Side-chain replacements in an antibody Fv modelled against SecB

The target was protein-export protein SecB from a Rhodospirillaceae bacterium: MSDTTTDTGADAGESAVPTGPTIGFAQQYVKDFSFESPQSPKIFMSQMAQPDVNVDFNVAAEPVENNIHEVILNIEIKATLNDETMFIAELSYAGLVQVTNAVDDVLKQILMIEAPRHLFPFARAIVAEAIRDGGFPPLLLNPIDFQGYYRQTQQNG

Starting Fv, with heavy (HC) and light (LC) chains each numbered sequentially: VH: EVQLQQSGPELVKPGASVKISCKASGYDFTSYYMNWVKQSHGKSLEWIGDIDPGVIFISYNQKFKARATLTVDKSSSTAYMELRSLTSEDSAVYYCVKAPKRKDRSYESTVWGTGTTVTVSS VL: DIVMTQSPASLAVSLGQRATISCRASKSLLYDGNNYLHWYQQKPGQPPKLLIYLASNLVSGVPVRFSGSGSGTDFTLNIHPVEEEDVATYYCQHDLMSPHTFGSGTKLEIK

Predicted complex (target, then binder):
């Protein structure tokens, strides 16, 4: 249990009651997804070399209702070979996250770090399957440093 | 130096919407929260919500969530607050407030906008 | 929501005397060594001005006759000695969690 506590404990008779935030992941879903393979079929008729792969991402969190936020993990993968686009995959993968008993800083960290970290394995699998189904070797994304990303966006304030 | 210049007064009819602008200057717009606060005539202050212009992260007071929308335009360093379905209870002065993201002496950089008076005719 | 209860609603004080304004939060504002309670001054026709942040830290340029104290749920703003320029309404405010809330204000007048 990694929860920080702000809740009063239940009367279970134990001295260690959870007083930190309660975090629930309710629904996960593809919000938007596209895959493009502009050099097919010609790319399959020649020997494919290693492409240059660029991965971009961002995280958004928007309130939906009481204590529930939609967290969206946006991933764009663009593979190029000799300045030509081999494929582009764009995924917006979202989840509904319920957080209670969290101070502002903790809430934001949960939504911008922990939630996308939870979503990432699923998003990674979706993209890998799409690339494979596009006729290319599957690309399994390396883990994303969501904490480093978050810290970079907050360091001047 | 640091300035938050708000749009001018609004006279609107019940049921209409208003969109208030807050033009920031003199600082890095994406490095601070932008808050919105309502002050009814002779009454206490109510926090509407805040937005982190550096990322897409928005918080609302639940009282306003159904009717308020906070947005930013980073290219013009301008924050917006739209309030819909206005009633006479929405007649107030509305402030934008630059607030720190860090919870230390950065609070000394807090700046309030000039205020925008909204009058909802009954 | 954390309710901020401010007292008194109005206060009349002679020049040179002490004004004491109380603010009570319905839940503790102490988190990770800081009390997320702030004091604002508002003069007529002006936006609020931050005087004290994190319960006891005086904003640069604010006269030292202003001081803040308290922890957890009970906080106090003191003005000593009171001067004519201190006629204003004072608000406490917390920003620990959403929604941020303000006290109802204390109007300070000179006797």
């Amino acid at each position: 249990m990694s929860d920080t506590t702000t809740d009063t404990g239940a009367d279970a008779g134990e001295s260690a009651v959870p007083t930190g935030p309660t975090i629930g992941f309710a629904q996960q879903y593809v919000k938007d997804f596209s895959f493009e393979s502009p050099q097919s079929p010609k790319i399959f008729m020649s020997q494919m070399a290693q492409p240059d792969v660029n991965v971009d991402f961002n995280v958004a969190a928007e309130p939906v209702e009481n204590n529930i936020h939609e967290v969206i993990l946006n991933i764009e993968i663009k593979a190029t070979l000799n300045d030509e686009t081999m494929f582009i995959a764009e995924l917006s993968y979202a989840g509904l996250v319920q957080v209670t008993n969290a101070v502002d800083d903790v809430l934001k960290q949960i939504l911008m770090i922990e939630a996308p970290r939870h979503l990432f394995p699923f998003a990674r699998a979706i993209v890998a399957e799409a690339i494979r189904d596009g006729g290319f070797p599957p690309l399994l994304l390396n883990p994303i440093d969501f904490q480093g990303y978050y810290r970079q966006t907050q360091q001047n304030g | 130096e640091v300035q938050l210049q708000q749009s001018g007064p609004e006279l609107v009819k019940p049921g209409a919407s208003v969109k208030i602008s807050c033009k920031a200057s003199g600082y890095d717009f994406t490095s601070y929260y932008m808050n919105w606060v309502k002050q009814s005539h002779g009454k206490s202050l109510e926090w509407i919500g805040d937005i982190d212009p550096g990322v897409i992260f928005i918080s609302y007071n639940q009282k306003f969530k159904a009717r308020a929308t906070l947005t930013v335009d980073k290219s013009s360093s301008t924050a917006y607050m739209e309030l819909r379905s206005l009633t006479s209870e929405d007649s107030a002065v509305y402030y934008c407030v630059k607030a720190p993201k860090r919870k230390d002496r950065s609070y000394e950089s807090t700046v309030w906008g000039t205020g925008t008076t909204v009058t909802v005719s009954s | 929501d954390i309710v901020m209860t401010q007292s008194p609603a109005s206060l009349a004080v002679s020049l040179g005397q002490r004004a004491t304004i109380s603010c009570r939060a319905s839940k503790s504002l102490l988190y990770d060594g800081n009390n997320y309670l702030h004091w604002y001054q508002q003069k007529p026709g002006q936006p609020p001005k931050l005087l004290i942040y994190l319960a006891s830290n005086l904003v640069s340029g604010v006269p030292v006759r202003f001081s803040g104290s308290g922890s957890g749920t009970d906080f106090t703003l003191n003005i000593h000695p009171v001067e004519e320029e201190d006629v204003a309404t004072y608000y406490c405010q917390h920003d620990l969690m959403s929604p941020h809330t303000f006290g109802s204000g204390t109007k300070l007048e000179i006797k």

All structures, and the effects judged from their interfaces, were computed rather than measured.

(1) Tyrosine in place of HC Phe57, in CDR-H2, was predicted to be harmless but no more, and the starting design remained the incumbent. Phenylalanine had lain against target Ala61 on a strand and Lys108, Leu111 and Met112 on a helix. The more polar tyrosine kept Lys108 and Leu111 but lost Ala61 and Met112, while HC Lys65 picked up target Val64.

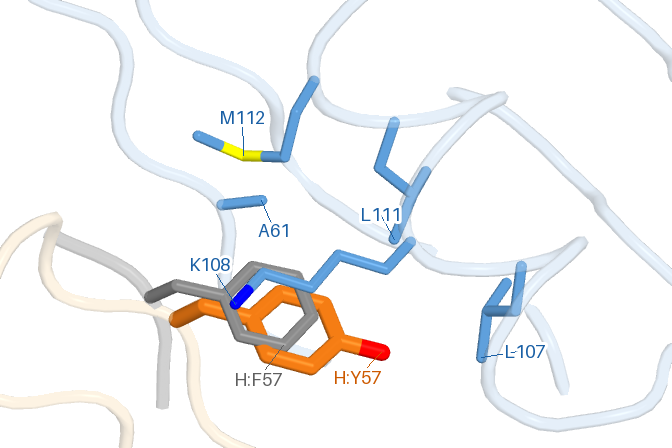
Tyrosine (orange) in place of HC Phe57 (gray), with target Ala61, Lys108, Leu111 and Met112 in blue. Only one of the repeated predictions is pictured each time, with dashes for its possible hydrogen bonds; the text follows the consensus of the predictions, so the two can differ.

(2) Tryptophan in place of HC Phe57 left predicted binding about the same and was not kept. The larger ring retained all of phenylalanine's partners and also reached target Leu107. This largely hydrophobic patch seemed to accept different aromatic rings without rewarding extra size.

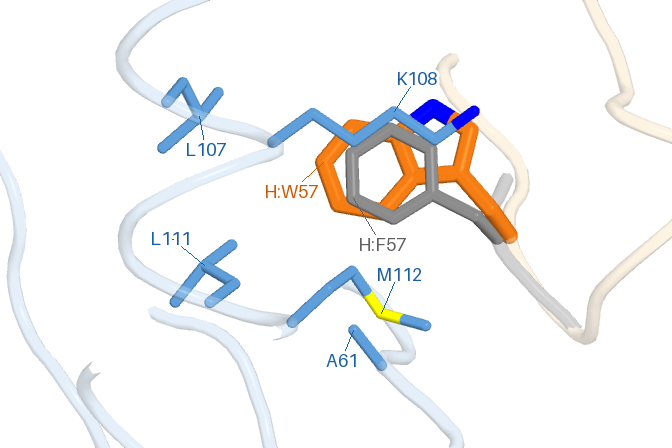
Tryptophan in place of HC Phe57, with target Ala61, Leu107, Lys108, Leu111 and Met112.

(3) This mutant combined phenylalanine in place of HC Val55, leucine for HC Ile56, tyrosine for HC Lys103 and threonine for LC Ser98. The predicted loss was large, and the complex could not be modelled reliably. In the incumbent, Val55 touched target Met112 and Thr153, while Ile56 and Ser98 made backbone hydrogen bonds to target Ala61 and Asp104, respectively. Crowding at position 55 was one possible cause, but no replacement was isolated.

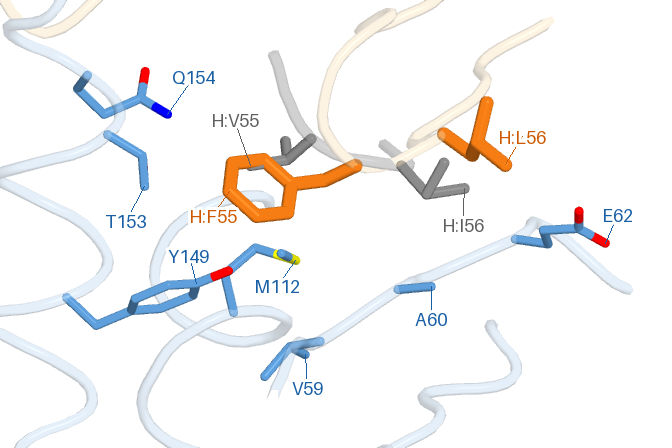
Phenylalanine and leucine in place of HC Val55 and Ile56, with target Ala60, Met112 and Thr153.

(4) Tryptophan in place of HC Tyr33, in CDR-H1, was predicted to weaken binding. Tyrosine had both rested against target Lys108 and hydrogen-bonded to it. Tryptophan kept only the packing, and a new hydrogen bond from HC Ser31 to target Asn156 did not compensate. The bulkier ring may have fitted poorly beside the lysine.

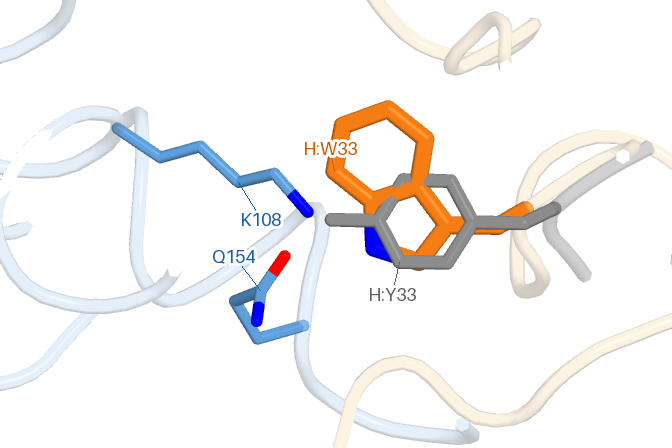
Tryptophan in place of HC Tyr33, with target Lys108 and Gln154.

(5) Leucine in place of HC Arg102, in CDR-H3, brought neither a predicted gain nor a loss, so arginine stayed. Contact merely moved from target Gly157 to Asn156 in the C-terminal tail, suggesting that the positive charge contributed little there.

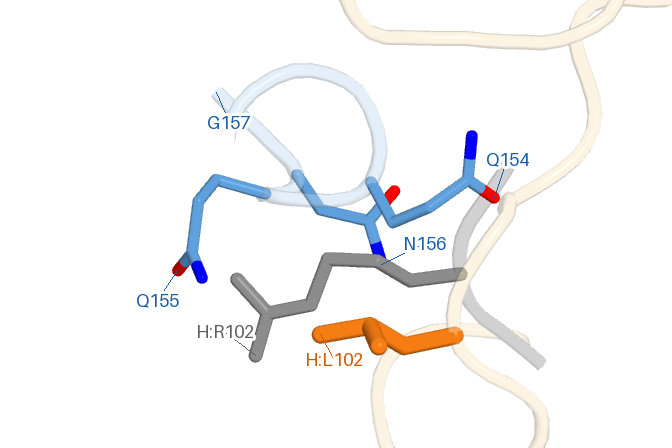
Leucine in place of HC Arg102, with target Asn156 and Gly157.

(6) Leucine in place of both HC Asp28 and HC Ile56, tryptophan for HC Ile58 and lysine for LC Leu96 were together predicted to be harmful. Leu56 added contact with target Ala60. Trp58 covered target Ala61, Glu62 and Pro63 and formed a backbone hydrogen bond to Ala61, where isoleucine had only grazed the strand. Lys96 preserved leucine's contacts, and position 28 stayed clear of the target. This fuller set of contacts did not explain the loss.

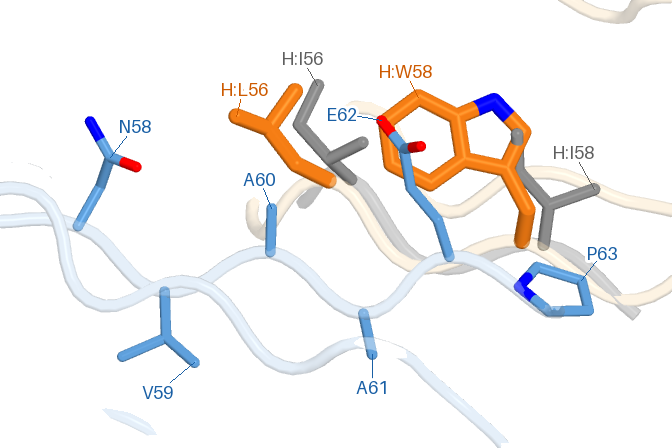
Tryptophan and leucine in place of HC Ile58 and Ile56, with target Ala60, Ala61, Glu62 and Pro63.

(7) Leucine in place of HC Asp28, aspartate for HC Tyr33, tyrosine for HC Asp52 and phenylalanine for LC Leu96 were predicted to weaken binding greatly. No dependable binding arrangement emerged. The mutant lacked the Asp52 carboxylate, which had formed a salt bridge with target Lys108 and a hydrogen bond with target Gln154. That may have mattered, although the replacements could not be judged separately.

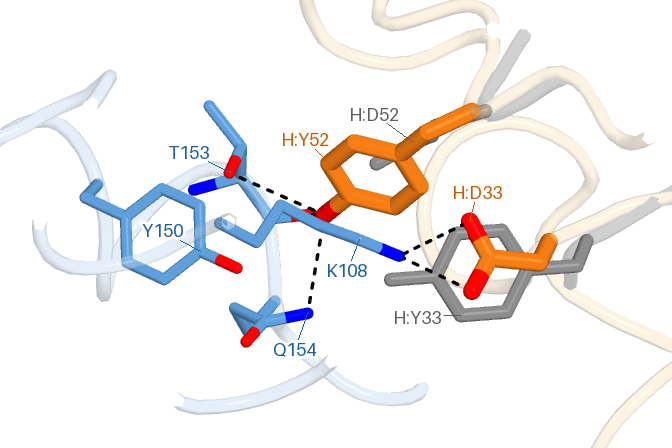
Tyrosine and aspartate in place of HC Asp52 and Tyr33, with target Lys108 and Gln154.

(8) Asparagine in place of HC Arg105, glycine for HC Ser106, aspartate for LC Asn34 and tyrosine for LC Met97 gave a predicted loss. Tyr97 extended methionine's contact with target Val103 to Ala102, while the other positions made little or no contact. The Fv shifted, however, and the salt bridge to target Lys108 passed from HC Asp52 to HC Asp50, possibly a less favorable arrangement.

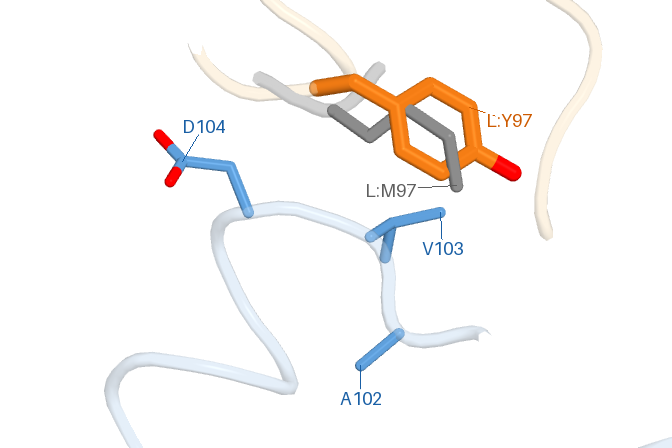
Tyrosine in place of LC Met97, with target Ala102, Val103 and Asp104.

(9) With histidine in place of HC Arg102, predicted binding was essentially unchanged, and the incumbent stood. Histidine gave up the contact with target Gly157, and HC Ile56 gained one with target Glu62. As with leucine, arginine's hold on the tail appeared dispensable.

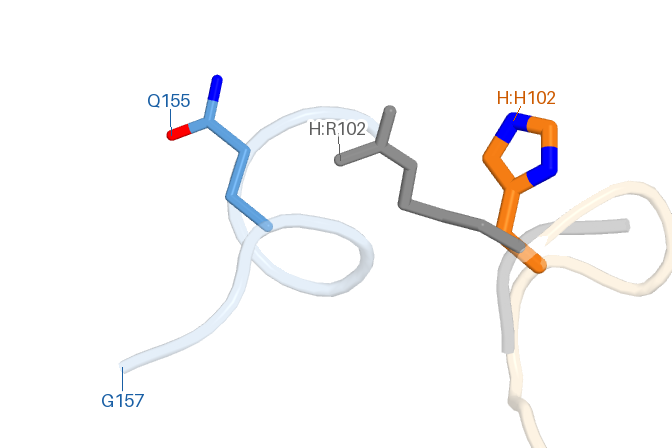
Histidine in place of HC Arg102, with target Gln155 and Gly157.

(10) Phenylalanine in place of HC Tyr33 was predicted to be neutral and was not adopted. The ring still lay against target Lys108, without the hydrogen bond. The hydroxyl therefore seemed to add little, and tryptophan's penalty more likely reflected its size or shape.

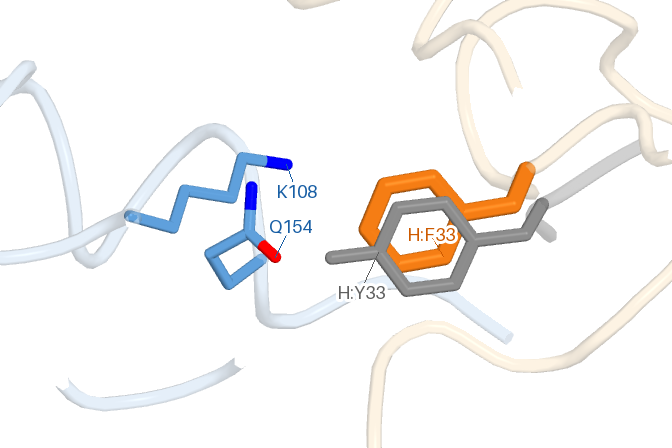
Phenylalanine in place of HC Tyr33, with target Lys108 and Gln154.

(11) Aspartate in place of HC Ser31, tyrosine for HC Phe57, glutamine for LC Asp95 and aspartate for LC Leu96 were predicted to be very harmful. The Fv could not be placed with confidence. Tyr57 alone had been tolerated, which pointed to the other replacements or to the combination. Leu96 had touched target Val103 and bonded to the backbone of target Asp104, so a carboxylate there may have been repelled.

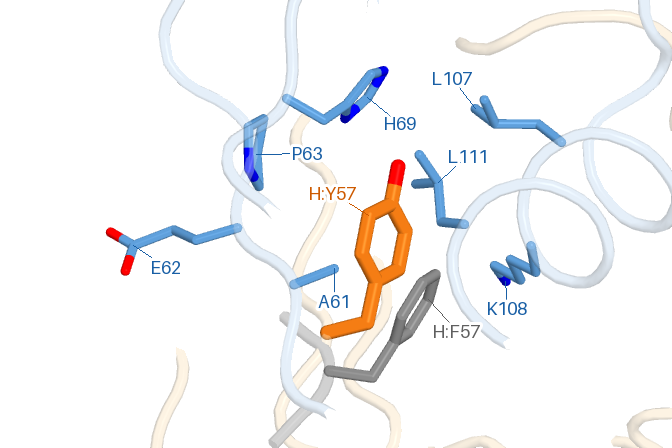
Tyrosine in place of HC Phe57, with target Ala61, Lys108 and Leu111.

(12) Glutamine in place of HC Asp52, in CDR-H2, was predicted to weaken binding. The salt bridge to target Lys108 and hydrogen bond to target Gln154 gave way to a bond with the backbone of target Thr153. The Fv shifted, and HC Tyr33 lost its hydrogen bond to Lys108. HC Arg102 paired with target Asp105 but also approached the like-charged Lys108. A neutral amide was apparently a poor substitute for the carboxylate.

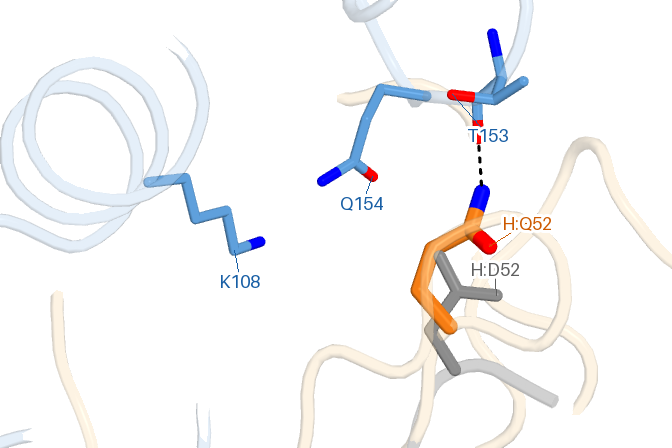
Glutamine in place of HC Asp52, with target Lys108, Thr153 and Gln154.

(13) Proline in place of HC Asp52, tyrosine for HC Ile58, threonine for HC Lys101 and asparagine for LC His100 produced a large predicted loss. The complex was too uncertain for contacts to be assigned. Besides Asp52, the mutant removed Lys101, which had hydrogen-bonded to the backbone of target Thr153, and His100, which had bonded to target Asp104. Losing these polar anchors together may have been the cause.

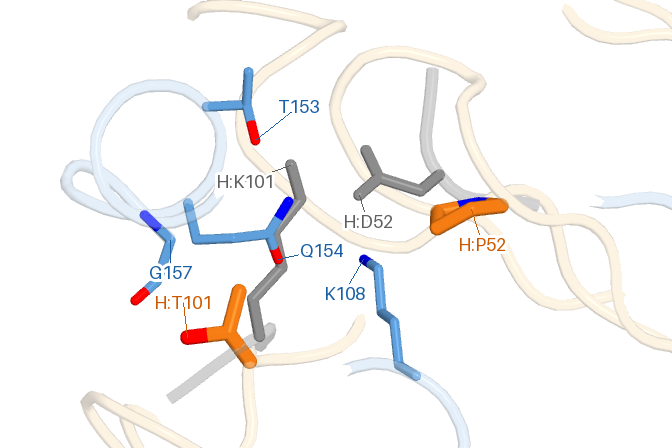
Threonine and proline in place of HC Lys101 and Asp52, laid onto the incumbent's pose, with target Lys108, Thr153 and Gln154.

(14) Aspartate in place of HC Tyr33, this time alone, was predicted to strengthen binding, and the mutant became the incumbent. A salt bridge with target Lys108 replaced the ring's packing and hydrogen bond, and HC Asp52 now also packed against that lysine. Complementary charge seemed to suit Lys108 better than any ring tried. The loss in mutant 7 thus probably depended on the accompanying replacements.

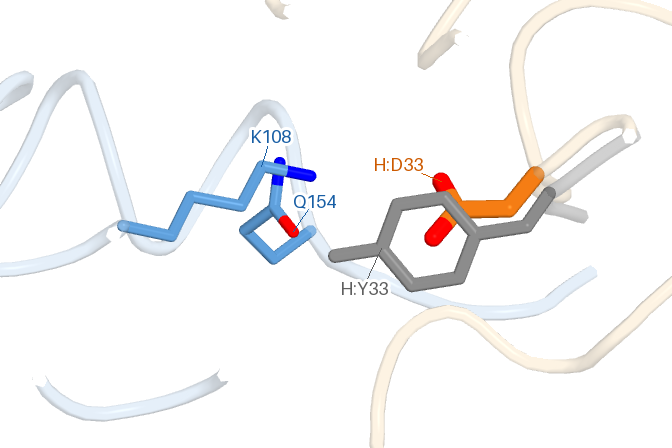
Aspartate in place of HC Tyr33, with target Lys108 and Gln154.

(15) Valine in place of HC Tyr32, asparagine for HC Asp33, lysine for LC Tyr31 and glycine for LC Leu96 were predicted to be strongly harmful, so Asp33 was retained. Val32 lost tyrosine's contacts with target Asn156 and Gly157, and Asn33 only brushed target Lys108. LC Tyr31 had packed against target Val103 and Val106, and Leu96 against Val103, whereas their replacements merely skimmed target Asp104. Charge pairing and hydrophobic cover vanished together, leaving their shares unknown.

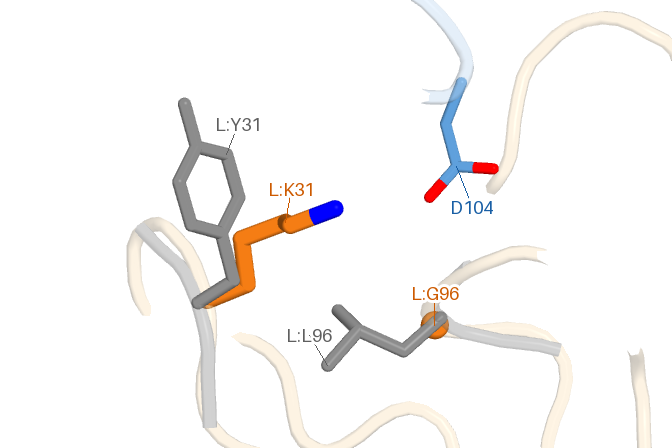
Lysine and glycine in place of LC Tyr31 and Leu96, with the incumbent laid onto the mutant's pose beside target Asp104.

(16) Proline in place of HC Arg102, asparagine for HC Asp104, and aspartate for both HC Ser106 and HC Glu108, all in CDR-H3, gave a predicted gain and were carried forward. Arginine had scarcely reached the target, whereas Pro102 packed against target Asp104, Asp105 and Lys108. Asn104 left the vicinity of target Asp105 and hydrogen-bonded to target Asn156 and the Gln154 backbone. The new aspartates made little or no contact. LC Tyr31 gained a hydrogen bond to target Asp105, although HC Lys103 lost a salt bridge to target Asp104. A better-seated loop was a plausible explanation, but no replacement could be credited individually.

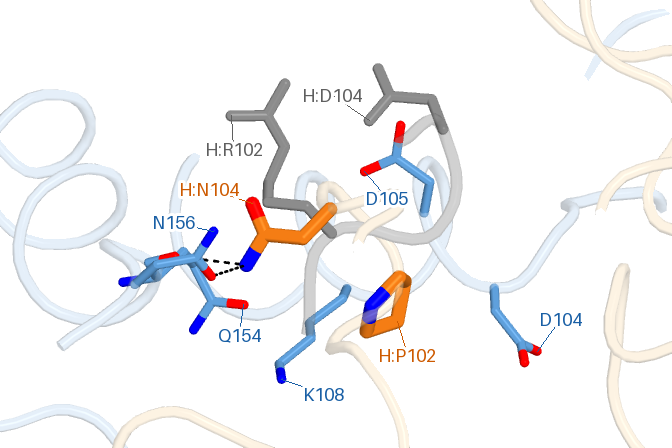
Proline and asparagine in place of HC Arg102 and Asp104, with the incumbent laid onto the mutant's pose beside target Asp104, Asp105, Lys108, Gln154 and Asn156.

Mutant 16, carrying HC Asp33, Pro102, Asn104, Asp106 and Asp108, was the best design, with a large predicted gain over the start and a moderately confident interface: VH: EVQLQQSGPELVKPGASVKISCKASGYDFTSYDMNWVKQSHGKSLEWIGDIDPGVIFISYNQKFKARATLTVDKSSSTAYMELRSLTSEDSAVYYCVKAPKPKNRDYDSTVWGTGTTVTVSS VL: DIVMTQSPASLAVSLGQRATISCRASKSLLYDGNNYLHWYQQKPGQPPKLLIYLASNLVSGVPVRFSGSGSGTDFTLNIHPVEEEDVATYYCQHDLMSPHTFGSGTKLEIK

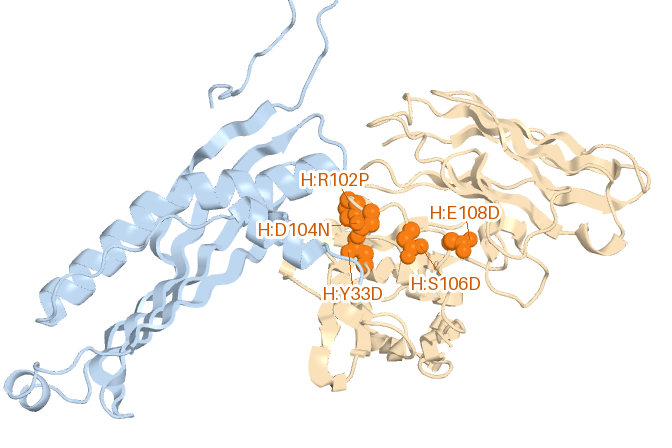
The final complex, with the target in pale blue, the Fv in pale orange and the side chains that differ from the start as orange spheres.

The predictions favored negative charge around target Lys108. Aspartate at HC 52 outperformed glutamine, and aspartate at HC 33 gave the only gain traced to a single replacement, although its salt bridge was not evident in the final model. The neighboring hydrophobic patch, target Leu111 and Met112, accommodated HC Val55 and an aromatic ring at HC 57, where phenylalanine sufficed. The target strand was held by a backbone bond from HC Ile56 to Ala61 and by HC Tyr60 and Lys65 against Pro63.

On the light chain, the favored design covered target Val103 with LC Tyr31, Leu96 and Met97 and offered target Asp104 hydrogen bonds from LC Leu96, Ser98 and His100. In CDR-H3, it combined a compact HC Pro102 against the target helix with polar HC Lys101 and Asn104 toward target Thr153, Gln154 and Asn156, a pattern supported only as a set.

The predictions argued against tryptophan at HC 33, removing the charge at HC 52, and altering several anchoring residues at once. Extra contact alone, as with tryptophan at HC 57, brought no predicted gain.